Q: The target is an SRPBCC family protein from Rhodococcus: MLTVHAEVRTPLDQKLVWGRIGDFFAIHRWHPDAEHTARDDSRNSVRCVALQGGGEAIEELINQTEQSYSYKMVGGSIPVCNYQATVAVARDGESGETVVSWDAEFDADGIPAEQARQLITGFYEGGLAAAVR

The starting minibinder is: SPASAGLSWIIRQLISISVRKYERARERGASPRELRRLRRELRELFAGDREAQRLFDSLVDDVDRQAR

Co-folded model of the target and the binder:
């Protein structure tokens, strides 16, 4: 089981940031590597994300709050399995900064573990950087 | 691009990710020694894939040239 944790800190208001990224079905509006998102309500709140360069992630929403959502991968072309992830915002009480985080657990599927880890980390870091600009 | 015609989508994404890491380190003022170390570490991700290594090297060389 591999894990990835990525985070970014910003002086931007927590609710502002969550307003940008908190819609599970609108990742393409903020993530530079997500070209399009289609919703399939017939499959328990599933999103189909077309990725830059031709990849696809088909993901099911597990849970959401006003500060977080969690989801699992149920299909597509990303070479991982047993994938679950959480996107969240929080306020650091000491610094007053907003902390935006993206955490995952998964197994590599048909590629070296380090390649799988870097693929997910790169997607997360690119997205978090965009989320706080 | 013709340079990436034989590479899978996965490898192309990993190359893009790696080149961005190198570019960001250069923008943050990493020393020449730190950049050589980082380049070596990133390139190792493509061990055994000569075409991927050539494309990675070419793109990193472009980053170095554009830094002038």
């Amino acid at each position: 089981m591999l894990t990835v944790h990525a985070e970014v800190r910003t002086p931007l208001d927590q609710k502002l940031v969550w307003g940008r990224i908190g819609d599970f079905f609108a990742i393409h509006r903020w993530h530079p590597d997500a070209e399009h998102t289609a919703r399939d309500d017939s499959r328990n709140s599933v999103r189909c994300v077309a990725l830059q360069g031709g990849g696809e992630a088909i993901e099911e929403l597990i849970n959401q709050t006003e500060q977080s959502y969690s989801y699992k991968m149920v299909g597509g072309s990303i070479p991982v399995c047993n994938y679950q992830a959480t996107v969240a915002v929080a306020r650091d009480g000491e610094s007053g900064e907003t902390v935006v985080s993206w955490d995952a657990e998964f197994d590599a599927d048909g590629i070296p573990a380090e390649q799988a880890r870097q693929l997910i980390t790169g997607f997360y870091e690119g997205g978090l950087a965009a989320a706080v600009r | 691009s013709p340079a990436s015609a034989g590479l899978s989508w996965i490898i192309r994404q990993l190359i893009s990710i790696s080149v961005r890491k190198y570019e960001r380190a250069r923008e943050r003022g990493a020393s020449p020694r730190e950049l050589r170390r980082l380049r070596r570490e990133l390139r190792e991700l493509f061990a055994g894939d000569r075409e991927a290594q050539r494309l990675f090297d070419s793109l990193v060389d472009d980053v170095d040239r554009q830094a002038r």

A: None of these binders has been made or tested, so every structure and outcome is a prediction.

Q: The first trial edits the binder's first helix: leucine in place of Trp9 and Gln13, glutamate in place of Ile17, and threonine in place of Arg24. On the target, Trp9 lies against Leu51, Gly53 to Gly55 and Ile78, Gln13 hydrogen-bonds to Gln52's backbone, Ile17 meets Leu119 and Gly122, and Arg24 grazes Glu125. Briefly, what happens to binding?

A: Predicted binding is greatly impaired, and no reliable pose emerges. Glutamate may be costly beside the target's nonpolar Leu119.

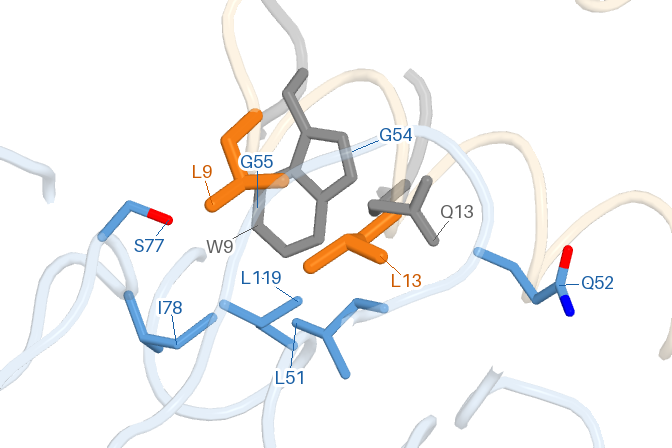
Leucine in place of binder Trp9 and Gln13 near target Gln52 and Ile78, with old side chains gray, new ones orange and target residues blue. Here and below, any dashes link polar atoms that lie close in one sampled model; the discussion ignores those that don't recur across predictions.

Q: Still from the start, take proline in place of Trp9, leucine in place of Gln13, and arginine in place of Ser16, which has no steady contact. Would skipping this mean missing a better binder?

A: Yes, it is predicted to bind far better and becomes the running best. Pro9 rests on target Gly54, Leu13 meets Asp33 and Leu119, and Arg16 forms a salt bridge with Asp33 and a hydrogen bond to Gln52's backbone. Binder Arg24 also pairs with target Glu125. Added packing and charge pairing probably share the credit.

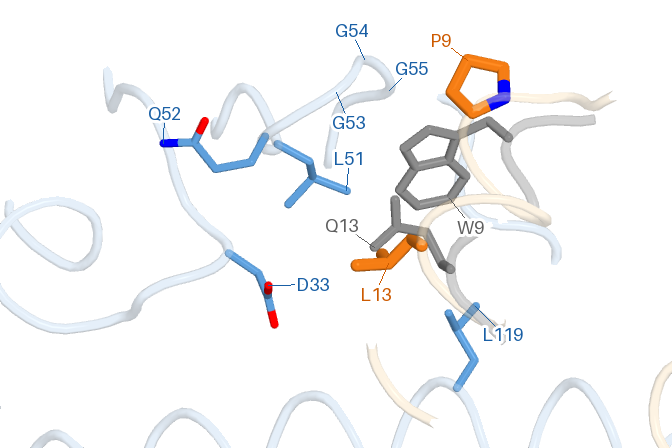
Proline in place of Trp9 and leucine in place of Gln13, near target Asp33, Gly54 and Leu119.

Q: How would leucine in place of Ile11, histidine in place of Ser18, and asparagine in place of Arg24 change engagement? The old residues respectively graze target Gln115, graze Gln118 and pair with Glu125.

A: Modelled engagement weakens sharply. His18 packs against target Gln118, but the Glu125 salt bridge goes and binder Ile17 leaves Leu119. The cause is unclear.

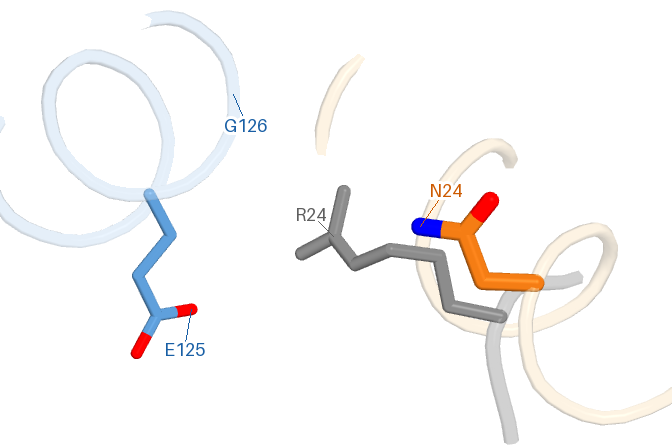
Asparagine in place of Arg24, near target Glu125 and Gly126.

Q: Consider tryptophan in place of Pro9, methionine in place of Ile10, and tyrosine in place of Ile11 and Arg16. Ile10 sits on target Ser77 to Pro79, and the others meet Gly54, Gln115, and Asp33 with Gln52. How does affinity change?

A: Predicted affinity falls a long way. Trp9 covers more surface and Tyr11 hydrogen-bonds to target Gln115, but Met10 keeps only Pro79. Neutral Tyr16 loses the Asp33 salt bridge, a likely cost.

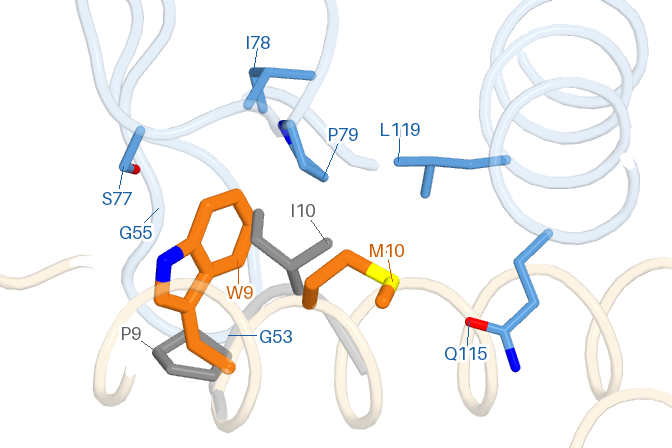
Tryptophan in place of Pro9 and methionine in place of Ile10, near target Ser77 to Pro79.

Q: Classify threonine in place of Ile17, glycine in place of Ser18, and phenylalanine in place of Lys21. Ile17 contacts target Leu119, Gly122 and Phe123, while the others brush Gln118.

A: Strongly affinity-reducing, as modelled. Phe21 reaches target Thr121 and Glu125, but Thr17 keeps only Gly122. A polar group there may fit poorly, and glycine may loosen the helix.

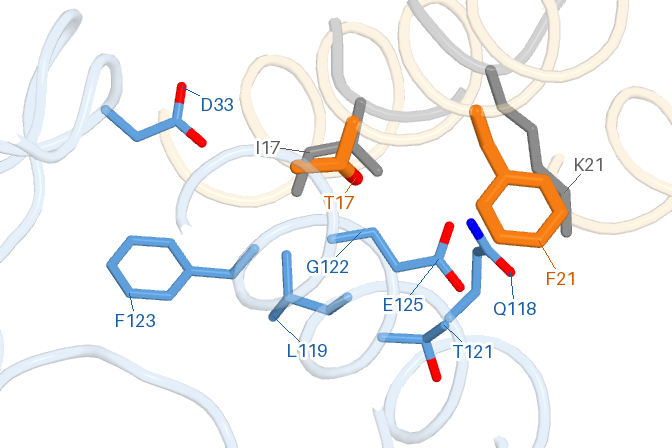
Threonine in place of Ile17 and phenylalanine in place of Lys21, near target Gln118 to Glu125.

Q: What about tyrosine in place of Pro9 and Leu45, with phenylalanine in place of Leu14? Pro9 touches target Gly54, Leu14 meets Gln115, Gln118 and Leu119, and Leu45, on the binder's second helix, meets Glu114, Gln115 and Gln118.

A: Computed binding is badly impaired, with no dependable pose. The rings may be too bulky against the target's helix.

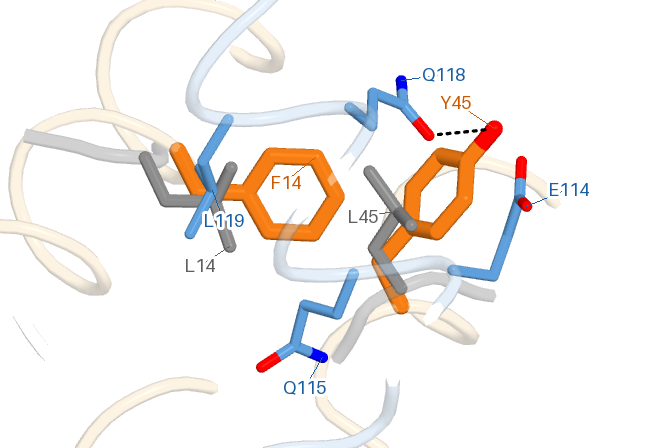
Phenylalanine in place of Leu14 and tyrosine in place of Leu45, near target Glu114 to Leu119.

Q: I'm tempted to drop valine in place of Arg16, proline in place of Ser18, and phenylalanine in place of Leu45. The old residues touch target Asp33 and Gln52, Gln118, and the Glu114 region respectively. Would I miss a better binder?

A: No, predicted binding declines steeply and the pose is uncertain. Valine cannot pair with target Asp33, and a mid-helix proline probably disrupts the backbone.

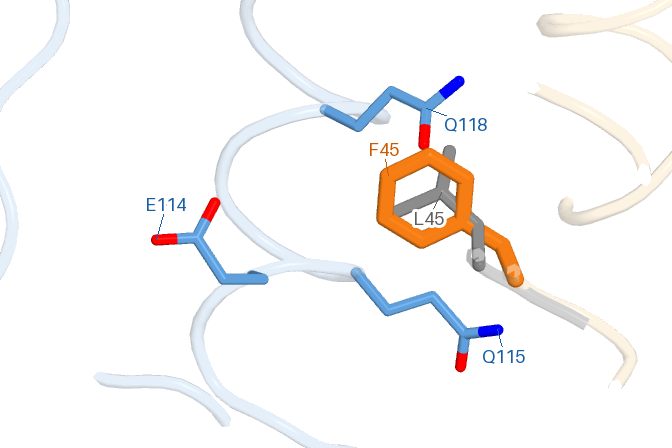
Phenylalanine in place of Leu45, near target Glu114, Gln115 and Gln118.

Q: How would threonine in place of Leu14, serine in place of Ile17, and tyrosine in place of Arg20 affect engagement? Leu14 and Ile17 flank target Leu119, and Arg20 pairs with Asp33.

A: It is predicted to weaken greatly, leaving no trustworthy pose. Losing nonpolar bulk and a positive charge together is a plausible cause.

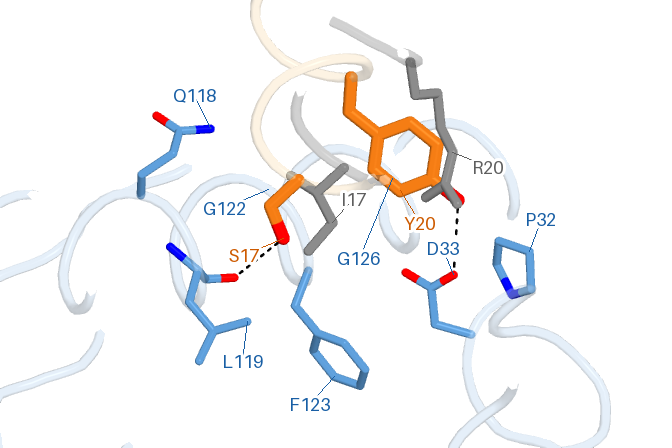
Serine in place of Ile17 and tyrosine in place of Arg20, near target Asp33, Leu119 and Phe123.

Q: Take methionine in place of Ile11, and glutamate in place of Arg24 and Ala47. Ile11 grazes target Gln115, Arg24 pairs with Glu125, and Ala47, in a loop, has no steady partner. What happens to affinity?

A: Predicted affinity rises, making this the running best. The new residues hardly touch the target, and the Glu125 salt bridge proves dispensable. Binder Arg16 shifts its backbone hydrogen bond from target Gln52 to Pro32, and Arg20 gains one to Gly122's backbone, so the benefit may be indirect.

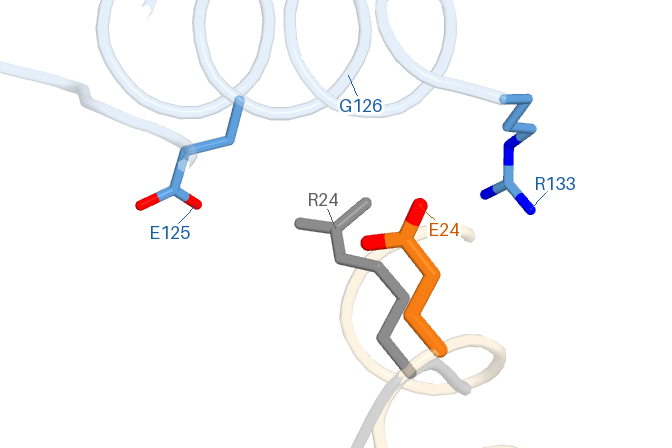
Glutamate in place of Arg24, near target Glu125, Gly126 and Arg133.

Q: How would you classify leucine in place of Pro9, Met11 and Arg16? They currently touch target Gly54, Gln115, and Pro32, Asp33 and Gln52 respectively.

A: Heavily affinity-reducing in the predictions. Leu9 and Leu11 keep similar contacts, but Leu16 retains only target Gln52, again suggesting that arginine's polar bonds matter.

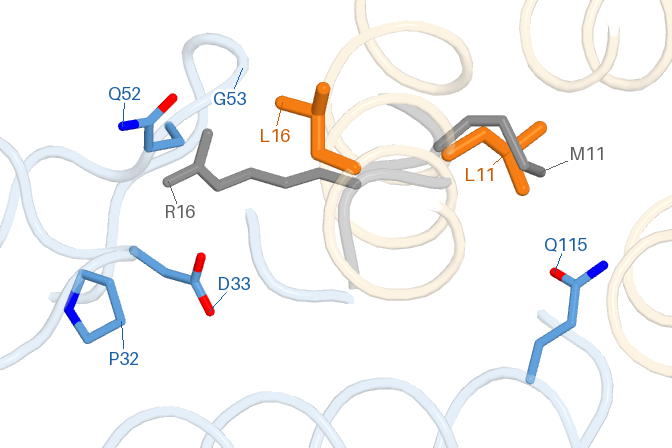
Leucine in place of Arg16 and Met11, near target Pro32, Asp33 and Gln115.

Q: Briefly, what of tryptophan in place of Pro9, valine in place of Ile17, and arginine in place of Leu45? The old residues meet target Gly54, the Leu119 patch, and Glu114, Gln115 and Gln118.

A: Modelled binding is impaired. Trp9 spreads onto target Ser77 and Ile78 while binder Ile10 loses both, suggesting competition for space. Val17 keeps only Gly122, and Arg45 only Gln118.

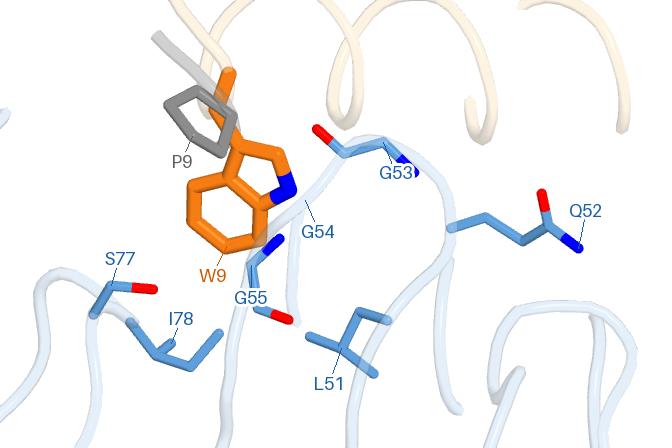
Tryptophan in place of Pro9, near target Leu51 to Gly55, Ser77 and Ile78.

Q: Would I miss a better binder by skipping lysine in place of Arg12 and Glu51, valine in place of Ile17, and alanine in place of Lys21? Arg12 and Lys21 brush target Gly53 and Gln118, Ile17 covers the Leu119 patch, and third-helix Glu51 has no steady contact.

A: Yes, it is expected to bind better and becomes the running best. Val17 again keeps only target Gly122, but binder Ser18 and Leu42 now engage Gln118, and Arg20 reaches Gly126. Smaller side chains may let the helices settle closer, though no edit is isolated.

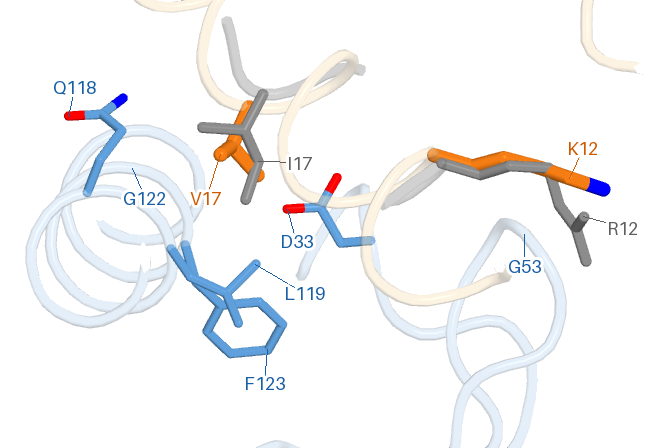
Valine in place of Ile17 and lysine in place of Arg12, near target Gly53, Leu119 and Gly122.

Q: How would engagement change with methionine in place of Pro9, valine in place of Leu13, and isoleucine in place of Arg16? These touch target Gly54, Asp33 and Leu119, and Pro32, Asp33 and Gln52 respectively.

A: Computed engagement is far weaker, without a convincing pose. Isoleucine lacks arginine's charge, and valine may fall short of target Leu119.

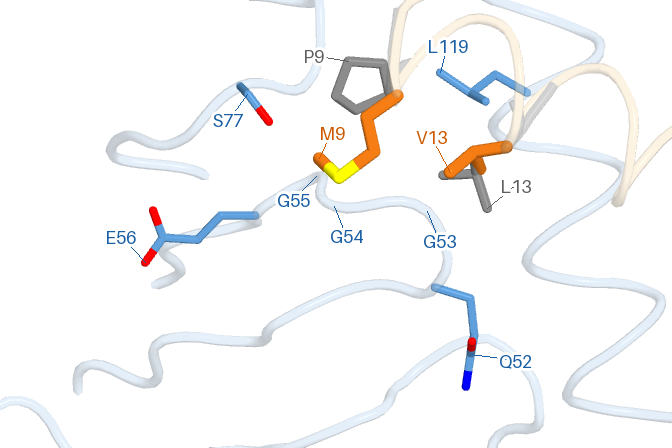
Methionine in place of Pro9 and valine in place of Leu13, overlaid on the earlier pose near target Gly54 and Leu119.

Q: Consider asparagine in place of Leu13, tyrosine in place of Arg20, and aspartate in place of Glu24. Leu13 spans target Asp33 and Leu119, Arg20 links Asp33, Gly122 and Gly126, and Glu24 skims the Glu125 region. How does affinity respond?

A: Predicted affinity drops greatly, and the pose is unresolved. The edits probably sacrifice both nonpolar packing and a salt bridge.

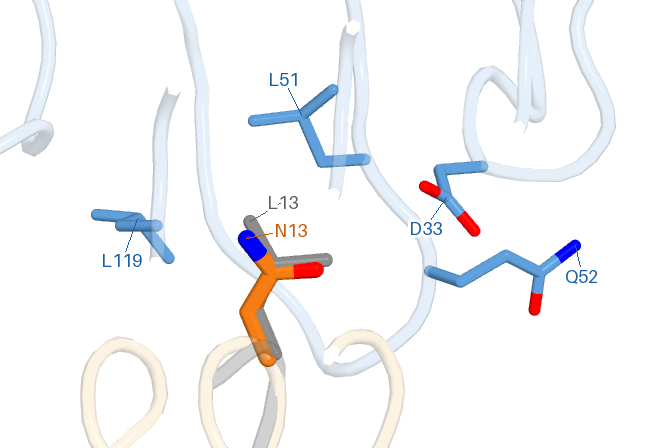
Asparagine in place of Leu13, overlaid on the earlier pose near target Asp33 and Leu119.

Q: Classify valine in place of Ile10, tryptophan in place of Leu13, and lysine in place of Leu14. Ile10 lies on target Ser77 to Pro79, and both leucines touch Leu119.

A: Strongly affinity-reducing by prediction, with no secure pose. Tryptophan may crowd the site, while lysine puts charge against a nonpolar surface.

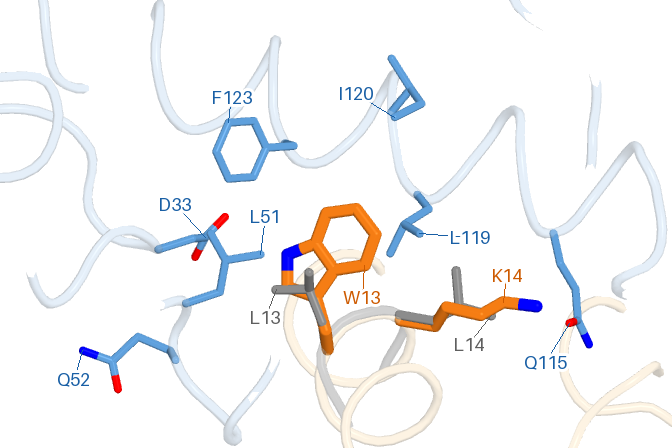
Tryptophan in place of Leu13 and lysine in place of Leu14, overlaid on the earlier pose near target Leu119 and Phe123.

Q: What happens to binding with arginine in place of Ile10, valine in place of Leu14, and alanine in place of Val17? They meet target Ser77 to Pro79, the Gln115 to Leu119 surface, and Gly122 respectively.

A: It is predicted to suffer greatly. Arg10 pairs with target Asp109 and Ala17 reaches Leu119, but Val14 keeps only Gln115, and binder Pro9 and Leu13 lose their contacts. The new salt bridge apparently cannot replace that packing.

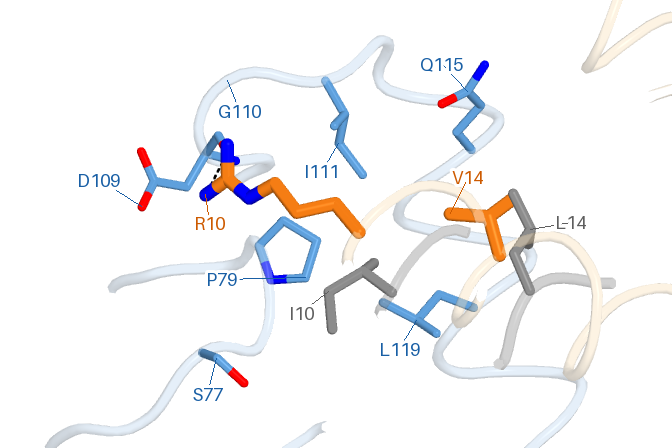
Arginine in place of Ile10 and valine in place of Leu14, near target Pro79, Asp109 and Gln115.

Q: Which design is best overall?

A: The twelfth trial's, which also carries the second and ninth trials' edits and is predicted to bind far better than the start: SPASAGLSPIMKLLIRVSVRAYEEARERGASPRELRRLRRELRELFEGDRKAQRLFDSLVDDVDRQAR

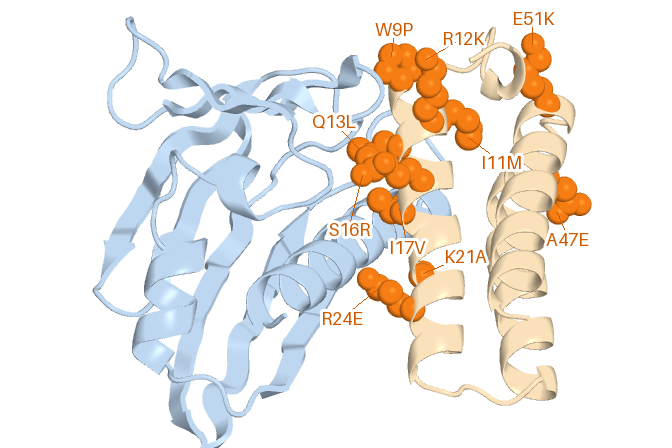
The final complex, with the target pale blue, the binder pale orange and side chains differing from the start as orange spheres.

Q: What does this target want from a binder?

A: The predictions favor medium-sized nonpolar side chains: binder Ile10 on target Ser77 to Pro79, Leu13 and Leu14 around Leu119, Val17 on Gly122, and Leu42 and Leu45 near Gln118. Compact Pro9 suits target Gly54, and Ser18 supplies a hydrogen bond to Gln118. Binder Arg16 and Arg20 pair with target Asp33 and bond to nearby backbone.

Since edits always come in groups, the warnings are inferences. The predictions disfavor losing either arginine, polar or charged residues at binder positions 10, 13, 14 and 17, aromatic rings at 9, 13, 14 and 45, and proline or glycine at 18.